Fitting a two-helix minibinder to a transglycosylase SLT domain-containing protein

We begin with a 63-residue minibinder that lays two helices against its target, a transglycosylase SLT domain-containing protein from Actinomycetota.

Here is the target: MRISRTHRRAVTVAAFATLSLAIMEPTYSQGPMSVIIELATDLKSAAPAHTTDLQVGTGSTALIEFDPSVMVNAFEIALVSKLSGQLEAARNPLGAKTYAKSYALANYNWGDKQYTCLNKLWTRESHWNYKARNPRSGAHGIAQALPATKMEIIATDWRTNPLTQIQWGLRYIEARYETPCKAYAKFQRSRYY

And here is the starting design: MSFTEELLPRADRIEEKLRIQRAQLERRAESGSGEAAEEARAALRLVNGLLDEVERQKRILRQ

Computed backbone of the complex, before any changes:
């Protein structure tokens, strides 16, 4: 009798523990392990009933044995799911604000005070509408980049990708004004920033 | 090219691999009533759930 093979229900518990994907960190002894862990942790919050219902055992089921070239990494699925969800959400102003607030804190250490200024500024510029375009100047997107092609330093998809626009706009503010509150003060004086 | 610009190709590659695994699991699941076949049926439910999620991701990315 193969006791270890009748495991099934314990394997089901391990499926719920896929959120403890820190176990998988040692497998990826590369520099991006911390990023993978963060994305796996986000899987719990970004992948509702579908992920919970998957009962992804330990990932040690028959999926692993046959051909390594066709194995699917759960972290990669979670990464694509998180980023596609953030992109979809940011097509609306609320989701764009959520993304920008999180990104500003993580990448620039800009907390609530600076975010409040950023929100006021980009509300006046575009109402956080990634499709916003000034017909006279050609300024484009959430941050009203001018010329819009400056956003290509981040990515070439700036016309339709609100994440690209936000990342560029935050970088621009940091480089030119140091903080969103200073950028907003400039806007209040000059009606542009 | 940014990571977000490559999301759709990544989703396509994930989907391709999942379909290959599904076909393999379907054959094993139909091979009888043994423990390995029963495990293949359980894994097949997982793979089908993952394929549904990838299809949802691709719909989002194509908008």

The binder's first helix runs from the target's T156 and D157, across a helical face carrying L83, V80 and I77, to a loop holding V70 and V72. Its second helix meets the target's S81, S84, E88 and R91. Every structure here is predicted, and every verdict on binding is computed from those modelled interfaces rather than measured.

Our first step is E5F. The binder's E5, early in the first helix, hydrogen bonds to the target's T156 and D157, although it shares D157's negative charge. For binding to the target, E5F is predicted to be detrimental, and the variant has no reliable placement. Losing the hydrogen bonds probably costs more than relieving the repulsion gains, and we keep the starting design.

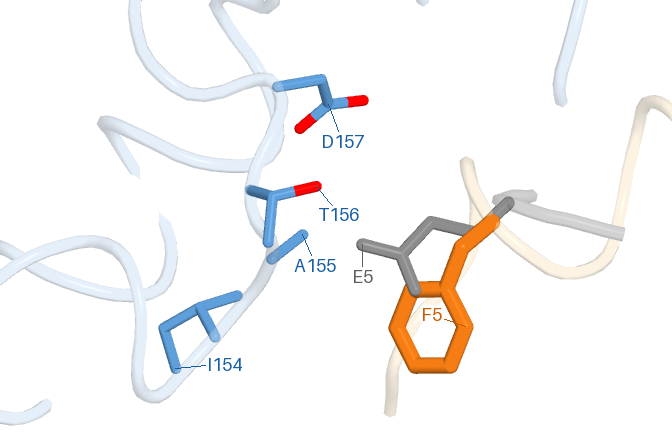
E5F, with the old side chain gray, the new one orange, and the target's I154, A155, T156 and D157 blue. Only one of the repeated predictions is pictured each time, with dashes for its possible hydrogen bonds; the discussion ignores those that don't recur across predictions.

Next comes R28Y, far along the same helix, where arginine only grazes the target's A62. For the binder carrying R28Y, the modelled association is favored over the start, making this the best design so far. The binder shifts, and tyrosine rests against the target's L63 and I64 while hydrogen bonding to the L63 backbone. A ring tipped with a hydroxyl seems to suit a loop offering both greasy side chains and accessible backbone.

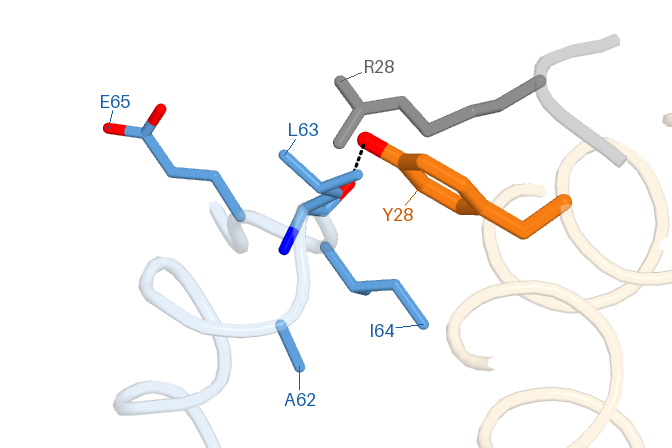
R28Y beside the target's A62, L63, I64 and E65.

Now take P9I, replacing a first-helix proline that has no lasting contact with the target. The mutation leaves us with a weaker predicted binder, so proline stays. Isoleucine finds no steady partner either, but the pose moves: the binder's L7 leaves the target's V80, and its E5 loses a hydrogen bond to T156. The effect is presumably indirect, through the shape of the helix.

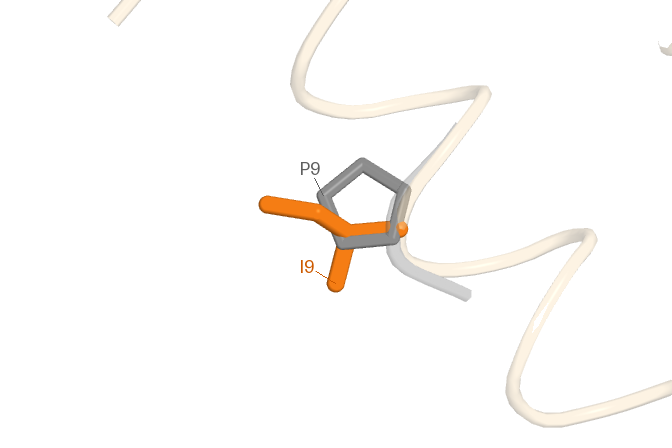
P9I, with no target residue close enough to draw.

The next step pairs I14L with I60Q. In the first helix, I14 touches the target's V72, E76 and I77; in the second, I60 lies against the target's S84 and E88 and bonds through its backbone to R91. Together these mutations greatly weaken predicted binding and are dropped. No dependable pose emerges. Either reshaping one hydrophobic contact or making the other polar could be responsible.

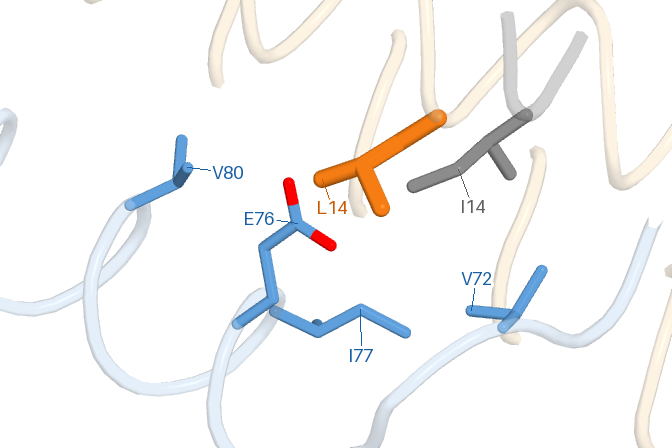
I14L among the target's V72, E76, I77 and V80.

Consider Q21L. This first-helix glutamine leans on the target's V70 and hydrogen bonds to its backbone. For predicted binding, Q21L is highly detrimental, and the binder cannot be placed with confidence. Leucine has no polar group to offer that backbone, which suggests the hydrogen bond anchors the helix to the loop. We keep glutamine.

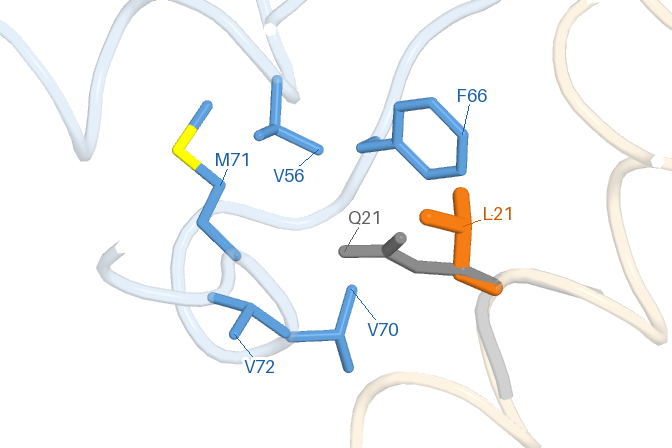
Q21L laid onto the earlier design's pose, near the target's F66, V70, M71 and V72.

Over in the second helix, A36P replaces an alanine that touches the target's L63. With proline there, the computed association is on par with the best design so far, and the mutation is not carried forward. Proline just brushes the target's Q55 and I64, so alanine's contact apparently matters little.

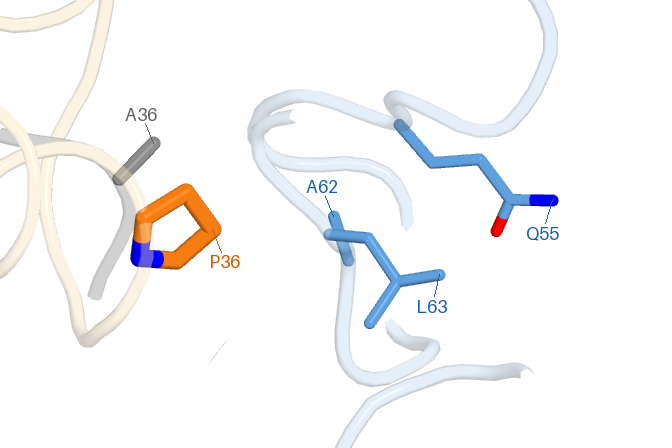
A36P near the target's Q55, A62 and L63.

Now we combine I14W and G49F. The binder's I14 sits on the target's V72, E76 and I77, while G49, in the second helix, has no steady partner. The pair gives a much stronger predicted binder and becomes the best design so far. Tryptophan keeps isoleucine's partners and also reaches V80, whereas F49 makes no consistent contact. As the pose adjusts, the binder's V54 meets the target's I77, and its Q57 hydrogen bonds to S81 and the I77 backbone. The broad ring may seat both helices better, though this step alone cannot divide the credit.

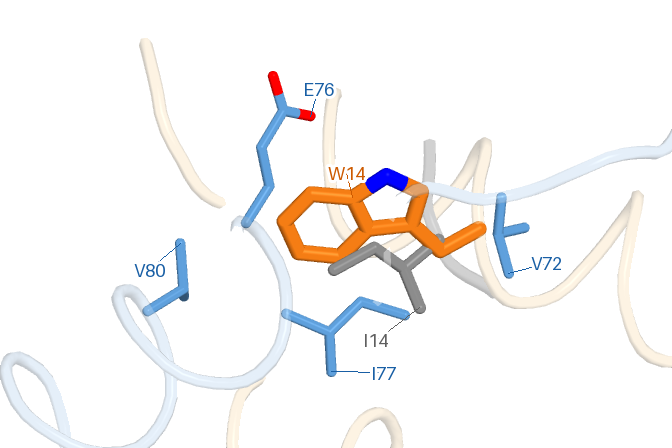
I14W against the target's V72, E76, I77 and V80.

Then comes W14I alone, removing the ring from the target's V72, E76, I77 and V80 while the binder keeps F49. This reversal sharply weakens modelled binding, so tryptophan stays. Isoleucine reaches only E76 and I77, and the second helix loses contacts with the target's I77 and E88. Now we can credit tryptophan itself, probably because it spans a hydrophobic patch too wide for isoleucine.

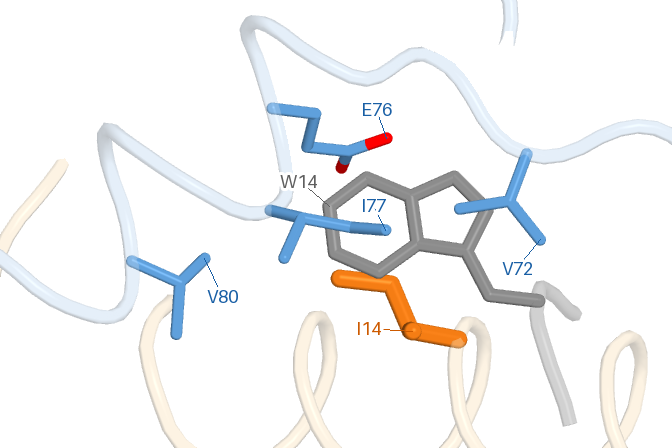
W14I beside the target's V72, E76, I77 and V80.

Our next mutations, A43Y and Q57R, are both in the second helix. A43 has no regular contact, while Q57 lies over the target's V80 and S81, bonding to S81 and the I77 backbone. For binding, the pair is computed to be severely detrimental, and we discard it. There is no trustworthy pose to inspect. Arginine may be too long to reproduce glutamine's hydrogen bonds, but the bulky tyrosine could also contribute.

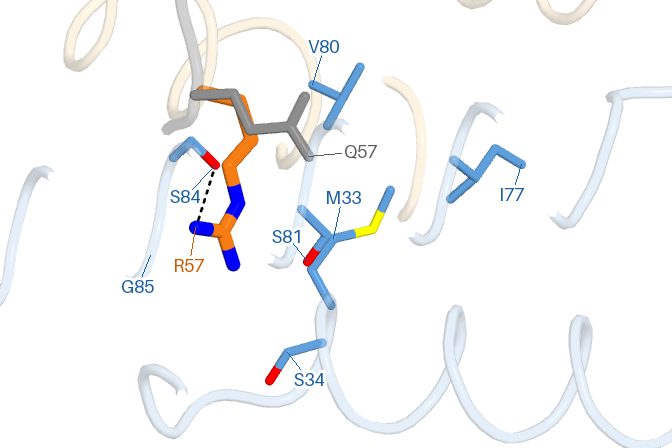
Q57R with nearby target residues, including I77, V80, S81 and S84.

Staying on that helix, we try R56Y with Q57T. R56 forms a salt bridge with the target's E88, and Q57 has the hydrogen bonds we just described. For this variant, predicted association is disfavored relative to the best design so far, so neither mutation stays. Tyrosine only skims the target's S81, G85 and E88, and threonine hardly reaches V80, S81 and S84. The lost charge, the shorter reach, or both could explain it.

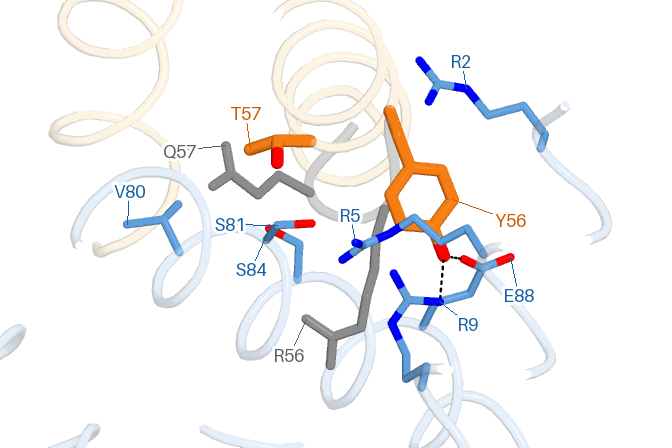
Q57T and R56Y near target residues including V80, S81, S84 and E88.

What about W14Y with E53M? W14 covers the target's V72, E76, I77 and V80, and E53, in the second helix, hydrogen bonds to the target's S81. These mutations leave a weaker predicted binder and are set aside. Tyrosine retains V72, I77 and V80 but loses E76, while methionine gives up the hydrogen bond and merely grazes I77. The smaller ring may fill the site less well, though we cannot separate that from the missing bond.

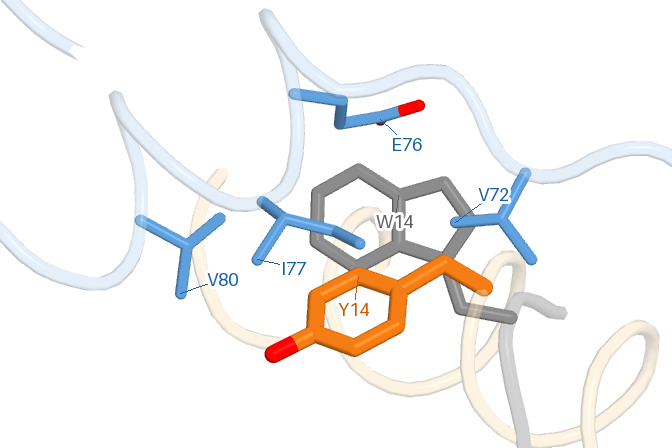
W14Y among the target's V72, E76, I77 and V80.

We turn to F3M and R10H, in the first helix. F3 rests on the target's L83 and bonds through its backbone to D157; R10 by now only brushes the target's E76. These mutations strengthen predicted binding, and both enter the best design so far. Methionine keeps the backbone bond without the L83 contact, and histidine has no steady partner, so local contacts don't explain the gain. It may come from the shifted pose, in which the binder's Y28 bonds to the backbone of the target's E65.

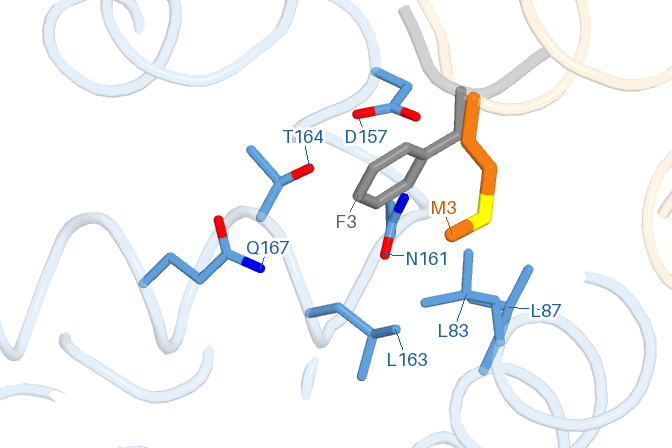
F3M near target residues including L83, L87, D157 and L163.

Next, W14I is paired with A36E. W14 still spans the target's V72, E76, I77 and V80, and A36 lightly touches the target's I64. For binding to the target, the combination is expected to be strongly detrimental, and we drop it. Glutamate settles against the target's L63, but isoleucine misses V80, and the binder's Y28 loses its bond to E65. Given the earlier reversal, losing tryptophan is the likelier cause.

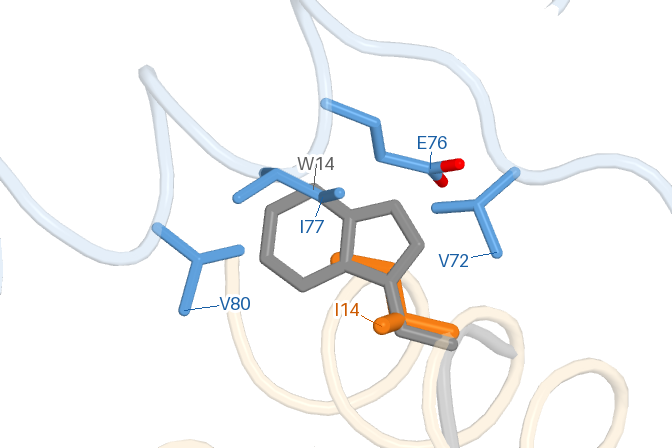
W14I, with the old binder laid onto the new pose, beside the target's V72, E76, I77 and V80.

Now take L46I and F49A, in the second helix. L46 has no persistent contact, and F49 at this point touches the target's I36. With both mutations, modelled association is about level with the best design so far, which we retain. Alanine loses that contact, while isoleucine picks up the target's V56. Either the changes offset each other or neither position contributes much.

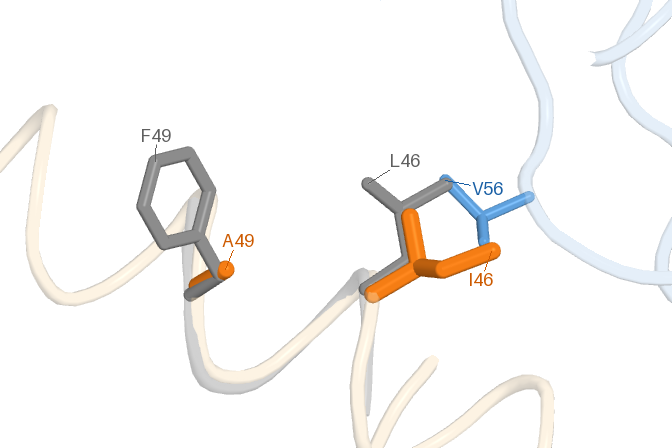
L46I and F49A, with the old binder laid onto the new pose, near the target's V56.

We also try W14I by itself in the design carrying M3 and H10, again taking the ring off the target's V72, E76, I77 and V80. The mutation greatly weakens predicted binding and is not kept. Isoleucine falls short of V80, and the binder's E53 and V54 lose the target's S81 and I77, respectively. Once more, tryptophan appears to help position the neighboring helix as well as cover its own patch.

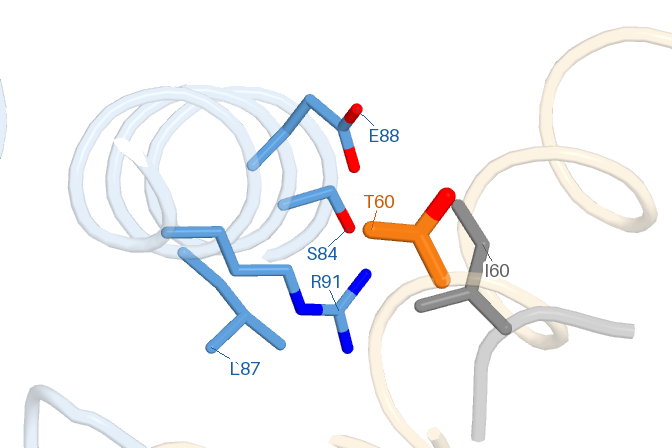
I60T beside the target's S84, L87, E88 and R91.

That reversal actually follows another step, L18M with I60T, made from the same design. In the first helix, L18 touches the target's V72; in the second, I60 lies against the target's S84, L87 and E88 and bonds through its backbone to R91. The pair leaves a far weaker predicted binder with no reliable placement, and is also dropped. A more flexible methionine or a smaller, polar threonine could each loosen the packing.

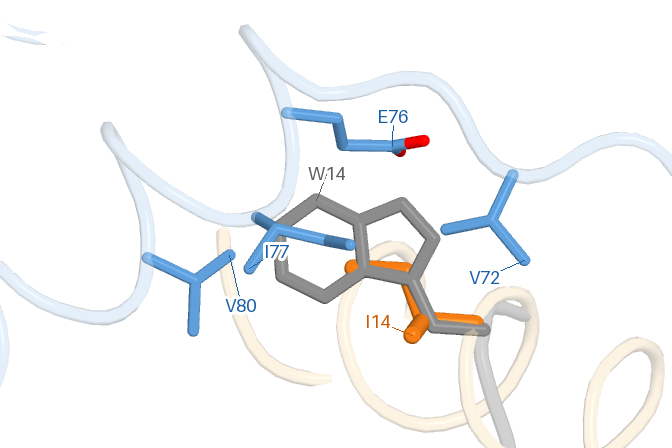
W14I, with the old binder laid onto the new pose, among the target's V72, E76, I77 and V80.

The best design overall carries F3M, R10H, I14W, R28Y and G49F. It is predicted to bind far better than the start, with a confidently modelled interface.

Its sequence is: MSMTEELLPHADRWEEKLRIQRAQLERYAESGSGEAAEEARAALRLVNFLLDEVERQKRILRQ

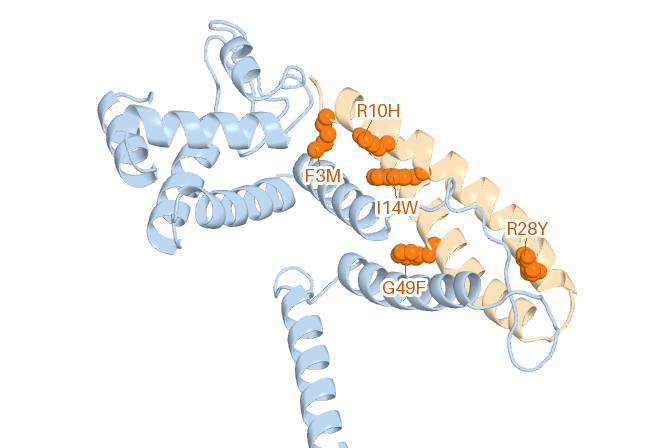
The final complex, with the target pale blue, the binder pale orange, and side chains that differ from the start as orange spheres.

So what does this target want? The predictions favor tryptophan at binder position 14, spread across the target's V72, E76, I77 and V80, and tyrosine at 28, offering a ring and a hydrogen bond to the loop around the target's I64. They also favor glutamine at 21, bonding to the backbone of the target's V70.

On the second helix, where the evidence comes from paired mutations, they favor keeping E53 and Q57 to hydrogen bond with the target's S81, R56 opposite its E88, and hydrophobic I60 against its S84 and L87. Binder positions 36, 46 and 49 look more tolerant. What the predictions discourage is shrinking the side chain at 14, trading hydrogen-bonding side chains for purely greasy ones, and assuming that a residue such as the binder's P9 is free to change because it makes no contact.